The starting design is a 67-residue minibinder against the FUZ/MON1/HPS1 first Longin domain-containing protein of Hexamita inflata, possibly a single domain of it.

Target: MIHRLVYYLDTQKSPICDLSFTKDIVSDVGALMNTFKALQKFSAQTAHQNLVKTQFIKNQQTYSAVIFFKENQTALFVVSEATDAFEQKLQKVSEKMFNLKQNERIREEVVEVLKNELE

Starting design: QDEIVFFDLRDQLEKILERAEDESKSEIVRRMKEAMKEIREDFSNDEFGREIIRILRSIIREFLLRN

The two are predicted to dock like this:
Amino acid sequence: MIHRLVYYLDTQKSPICDLSFTKDIVSDVGALMNTFKALQKFSAQTAHQNLVKTQFIKNQQTYSAVIFFKENQTALFVVSEATDAFEQKLQKVSEKMFNLKQNERIREEVVEVLKNELE
Amino acid sequence: QDEIVFFDLRDQLEKILERAEDESKSEIVRRMKEAMKEIREDFSNDEFGREIIRILRSIIREFLLRN
Repeated sequence: MIHRLVYYLDTQKSPICDLSFTKDIVSDVGALMNTFKALQKFSAQTAHQNLVKTQFIKNQQTYSAVIFFKENQTALFVVSEATDAFEQKLQKVSEKMFNLKQNERIREEVVEVLKNELE
Repeated sequence: QDEIVFFDLRDQLEKILERAEDESKSEIVRRMKEAMKEIREDFSNDEFGREIIRILRSIIREFLLRN
């Protein structure tokens, strides 16, 4: 189950799109983005590797953050459970999403990619 | 105020750092210090920030003790 998708450029303060599918896990998308930008900066600068997955607890519930990267683009998924099969579906979504044109319809196109890949 | 707890983040970052051990310790330490400086400049005291800074500091301390 996807709770949230935040699609952003690492050089910008605002996301390209921010989709919430369940109750707000984090009301401040800026805080969420800044956290994962900081973690990525640490891992990339220190060890030349990307942090791609971590788990966290909020309000006594466990979530997985699953993260995909292409160039300066980041797709941050917050999900309940990240099985290997589900992560493969999320990878396909991110690959298609990263190829979309950056225009005023990007949110609608991201939603369409999600529907087609997650059925 | 709602706090977030990252319970596996230390393990994930330690795995990443183990792959960096092919490089000199002094260079890894320099990059850690520079990354932390940039993170602190960009990072405010919010619901995520205190936990992340605590974890990152702990990782750096353990790396220094090990090496």

The binder's N-terminal loop lies along a target strand, with V5 and F7 making backbone hydrogen bonds to target I57 and Q55. Its three helices cover the target helix running from A31 to A47. All structures and binding effects here are model predictions, and experiments might show otherwise.

Substitutions are in the binder, and each candidate is compared with the reference, the best design so far.

## Candidate 1: E34R

E34R, in helix 2, is predicted to diminish binding. The glutamate has no stable contact, and arginine only grazes target Q45. Binder L9 loses target L51, and binder E38 loses its salt bridge to target K41, perhaps because of the added positive charge nearby.

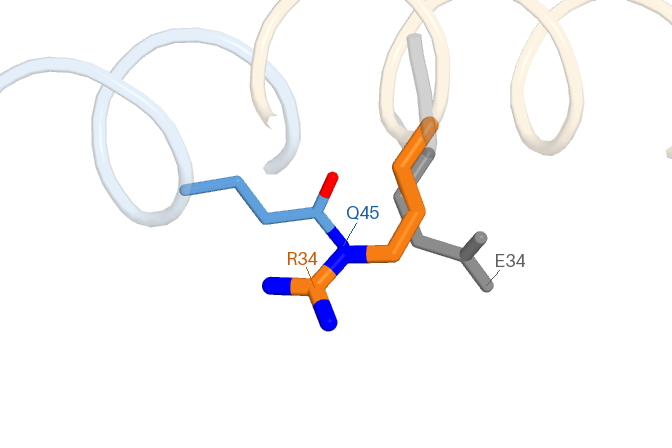
E34R near target Q45, with the old side chain gray, the new one orange and target residues blue. Each close-up shows one of several predicted models, with close polar atoms joined by dashes; only those that persist from model to model count as bonds in the text.

## Candidate 2: R31I

With R31I, in helix 2, the binder is less likely to bind, by the model. Arginine rests against target Q45 and hydrogen-bonds to its backbone, which an isoleucine side chain cannot do. The variant's placement is uncertain, so its contacts cannot be read.

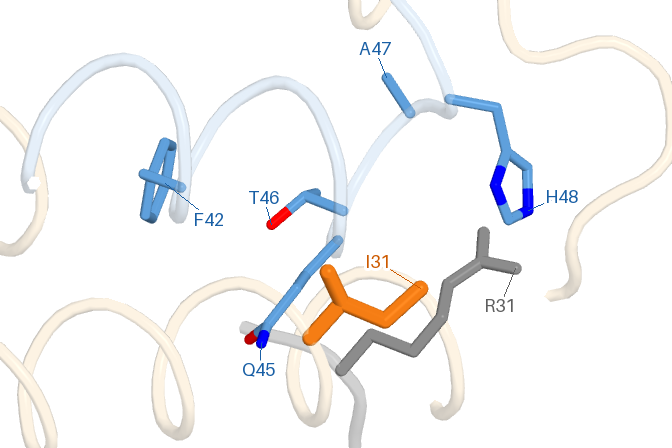
R31I laid onto the earlier design's pose, near target F42, Q45 and T46.

## Candidate 3: M36I

M36I, also in helix 2, gives a better predicted binder and becomes the reference. Neither residue holds a target contact, but binder R31 gains a hydrogen bond to target T46. The effect may be indirect, through the helix's internal packing.

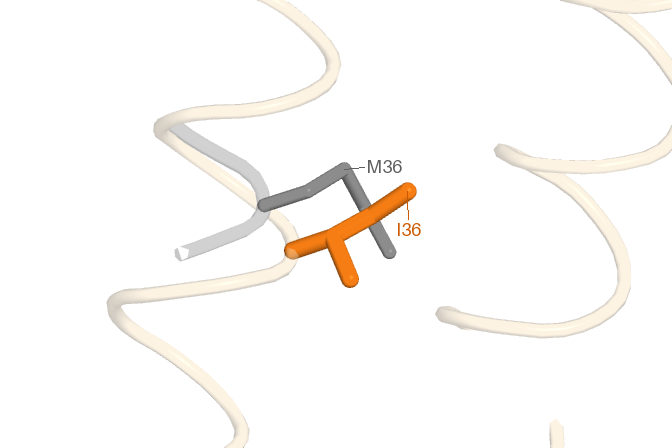
M36I, with the old binder laid onto the new pose and no target residue close enough to draw.

## Candidate 4: E3D

E3D, in the N-terminal loop, leaves predicted binding about the same and is not kept. Glutamate brushes target I57 and K58, and the shorter aspartate only I57. Such glancing contacts seem to matter little.

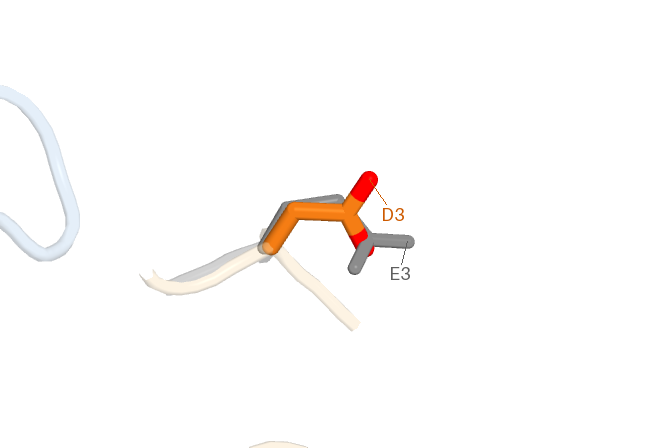
E3D, with no target residue close enough to draw.

## Candidate 5: R31Q

The predicted effect of R31Q is strongly negative. Glutamine keeps arginine's contact with target F42 and its hydrogen bond to T46, but loses both the packing and the backbone bond at Q45. Polarity alone appears insufficient without arginine's reach or charge.

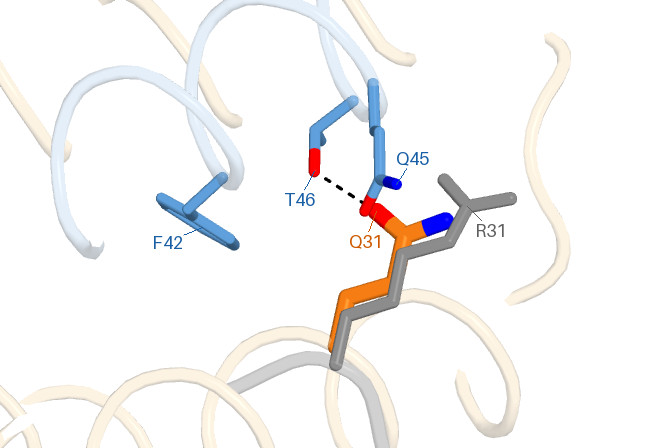
R31Q with target F42, Q45 and T46.

## Candidate 6: I16L

I16L, in helix 1, makes a much poorer predicted binder. Isoleucine nestles against target F42, S43, T46 and A47, whereas leucine meets Q49 and L51 instead. Binder F7 adds side-chain contacts but loses its backbone bond to target Q55. The two residues are equal in size, so the position of the branch probably decides the fit.

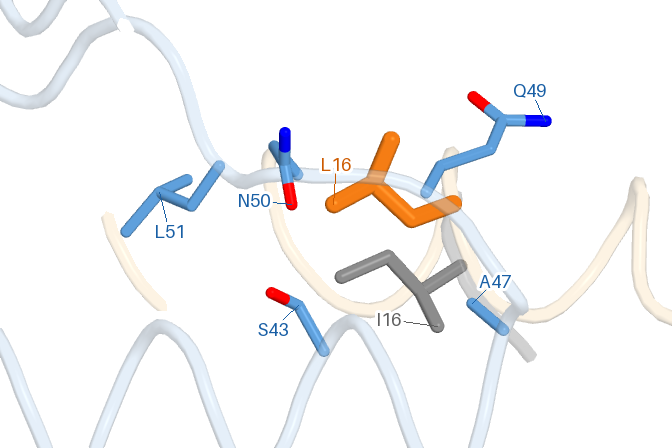
I16L near target S43, A47, Q49 and L51, with the old binder laid onto the new pose.

## Candidate 7: L56Y

L56Y, in helix 3, is predicted to diminish binding. Tyrosine keeps leucine's contact with target L39 and adds F42, while binder L9 loses L39. Its polar hydroxyl may be awkward in this hydrophobic patch.

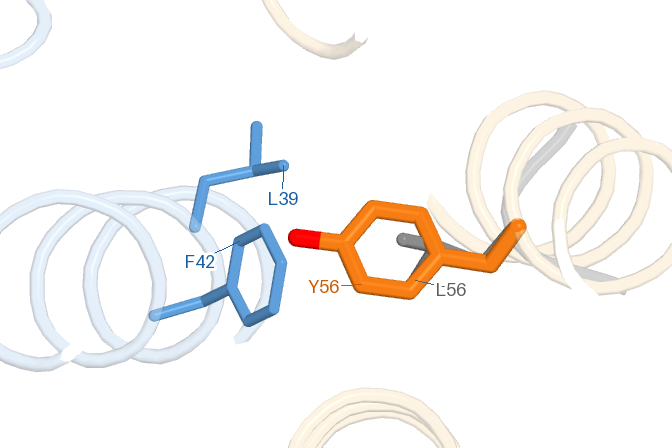
L56Y with target L39 and F42.

## Candidate 8: I39L

I39L, in helix 2, leaves the binder far less likely to bind, by the model. Isoleucine sits snugly against target T35 and A38, while leucine only skims A31, N34 and T35. New hydrophobic contacts appear elsewhere, but binder L9, I16 and R31 lose their links to target L39, A47 and the Q45 backbone, respectively. The altered shape seems to reseat the helices.

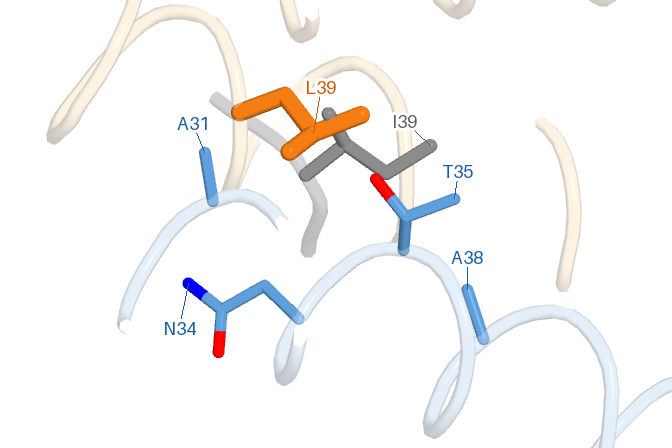
I39L with target A31, N34, T35 and A38.

## Candidate 9: R19K+F43A

R19K+F43A is predicted to boost binding, and both substitutions enter the reference. In helix 1, lysine keeps arginine's contact with target Q49 and adds a hydrogen bond to it. In the loop after helix 2, alanine settles against target A31, where the reference's phenylalanine has no lasting contact. Either or both could be responsible.

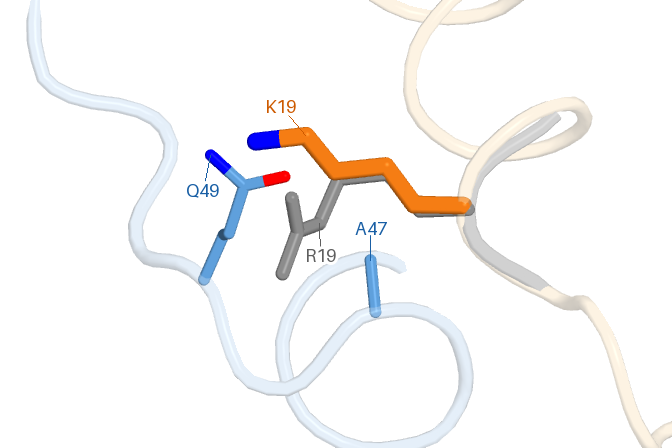
R19K with target A47 and Q49.

## Candidate 10: K19Q

The predicted effect of K19Q is neutral, so lysine stays. Glutamine loses the packing against target Q49 but still hydrogen-bonds to it, suggesting that positive charge is dispensable here.

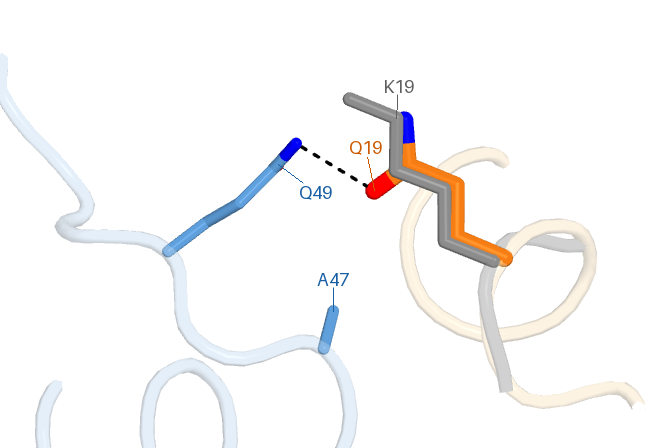
K19Q with target A47 and Q49.

## Candidate 11: I4R

I4R, in the N-terminal loop, is predicted to diminish binding sharply. Isoleucine lies against target F56 and K58, whereas arginine finds no stable partner, and binder F7 loses its backbone bond to target Q55. Trading a hydrophobic group for a positive charge near K58 plausibly loosens the strand pairing.

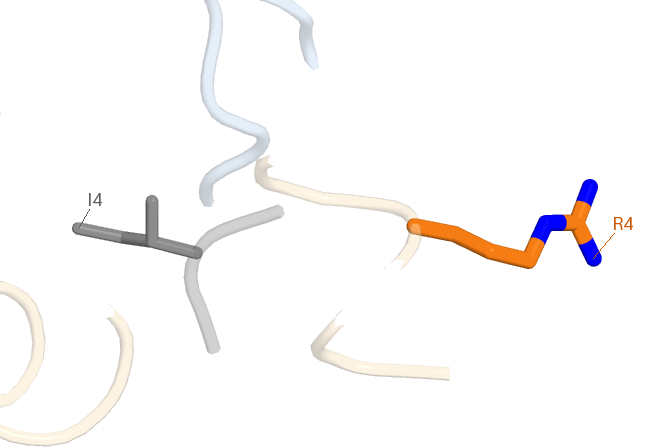
I4R, with the old binder laid onto the new pose and no target residue close enough to draw.

## Candidate 12: L56F

L56F is about as likely to bind as the reference, by the model, and is not adopted. Phenylalanine keeps target L39 and reaches F42, while binder I16 loses F42. A ring is thus tolerated without gain, which points to the hydroxyl as tyrosine's likely drawback.

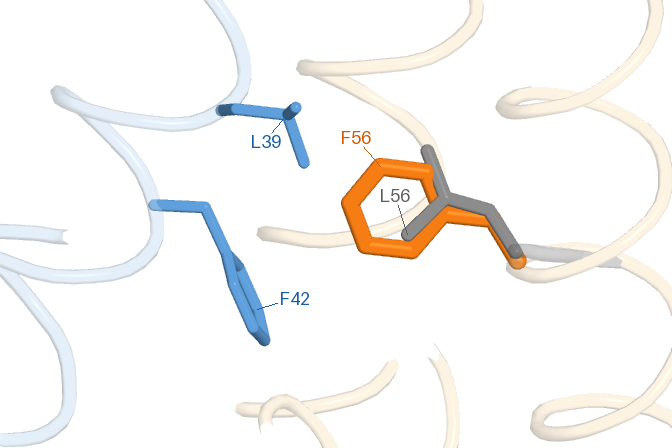
L56F with target L39 and F42.

## Candidate 13: L9Q

L9Q, in helix 1, yields a poorer predicted binder. Glutamine trades leucine's contacts with target L39 and L51 for a hydrogen bond to T54, and binder D2 gains a salt bridge to target K58. These polar gains apparently do not repay the lost hydrophobic packing.

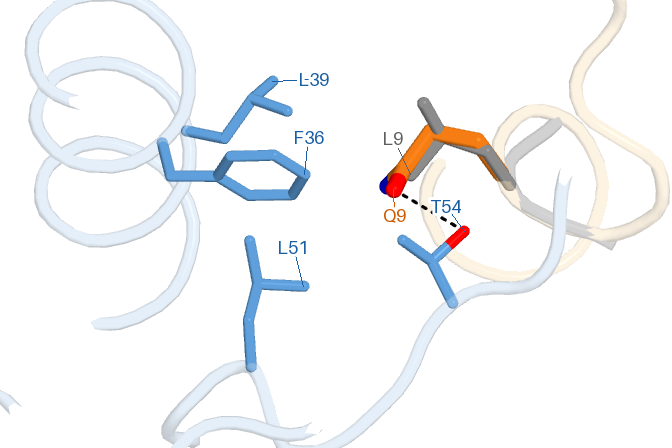
L9Q with target F36, L39, L51 and T54.

## Candidate 14: L17A

For L17A, in helix 1, the predicted effect is positive, and it joins the reference. Leucine only grazes target F42, and alanine is similarly light on F42 and T46. Binder L13 shifts from target F42 to L39. Less bulk may let the helix settle, though the contacts do not clearly explain the gain.

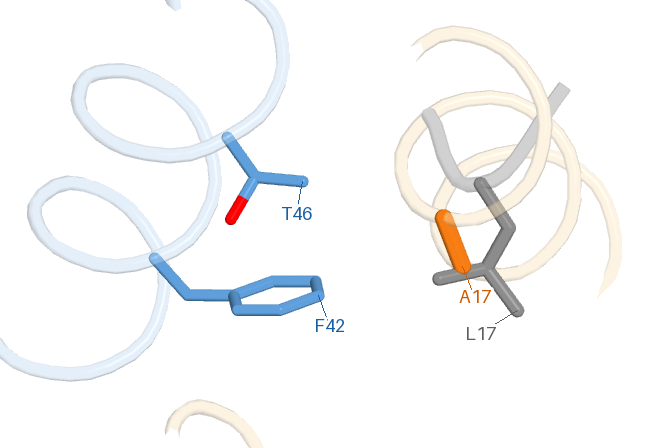
L17A with target F42 and T46.

## Candidate 15: R31I

On the current reference, R31I is far less likely to bind, by the model. Isoleucine retains target F42 but gives up arginine's packing against Q45 and its hydrogen bonds to the Q45 backbone and T46. Hydrophobic contact alone seems unable to replace them.

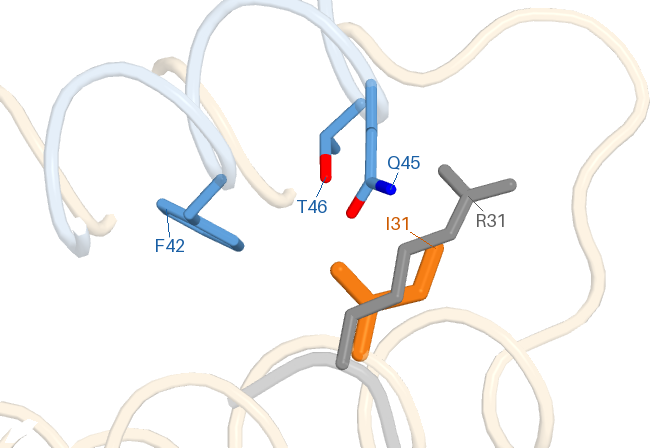
R31I with target F42, Q45 and T46.

## Candidate 16: V5K

V5K, in the N-terminal loop, leaves predicted binding essentially unchanged and is not kept. Both residues bond to target I57 through the backbone, which probably explains why the side chain matters little.

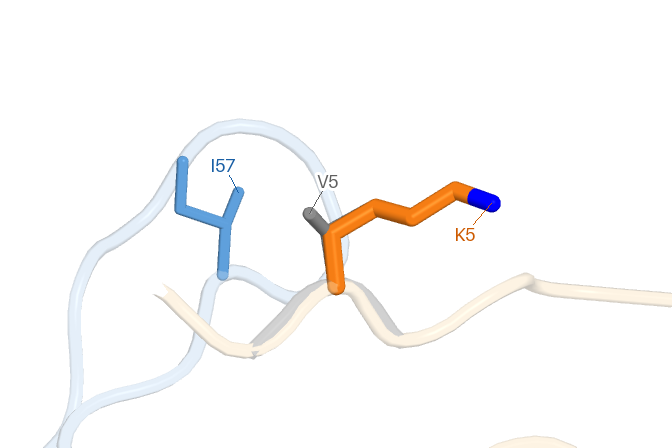
V5K with target I57.

## The final design

The best design carries L17A+R19K+M36I+F43A. It is a far better predicted binder than the start, with a confidently modelled interface.

Final design: QDEIVFFDLRDQLEKIAEKAEDESKSEIVRRMKEAIKEIREDASNDEFGREIIRILRSIIREFLLRN

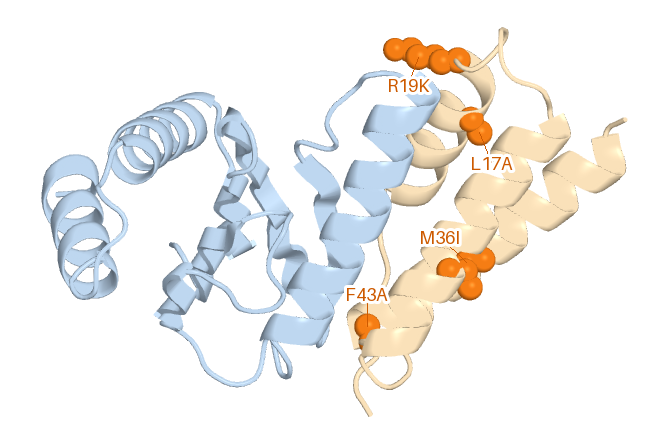
The final complex, with the target pale blue, the binder pale orange and side chains that differ from the start as orange spheres.

## What this target wants

Along the target strand, the predictions favor backbone pairing from binder positions 5 and 7, supported by a hydrophobic I4 against target F56 and K58. Along the target helix, they favor binder L9 against target L39 and L51, isoleucine at 16 and 39, and leucine or phenylalanine at 56. Binder R31, reaching target Q45 and T46, outperforms both replacements tried, while lysine or glutamine at 19 can bond to target Q49.

Away from the main contacts, the model prefers isoleucine at 36 and alanine at 17, and alanine at 43 is supported only together with K19. Positions 3 and 5 tolerate the changes tried. The predictions argue against arginine at 4 or 34, glutamine at 9, tyrosine at 56, and even the seemingly mild swap to leucine at 16 or 39.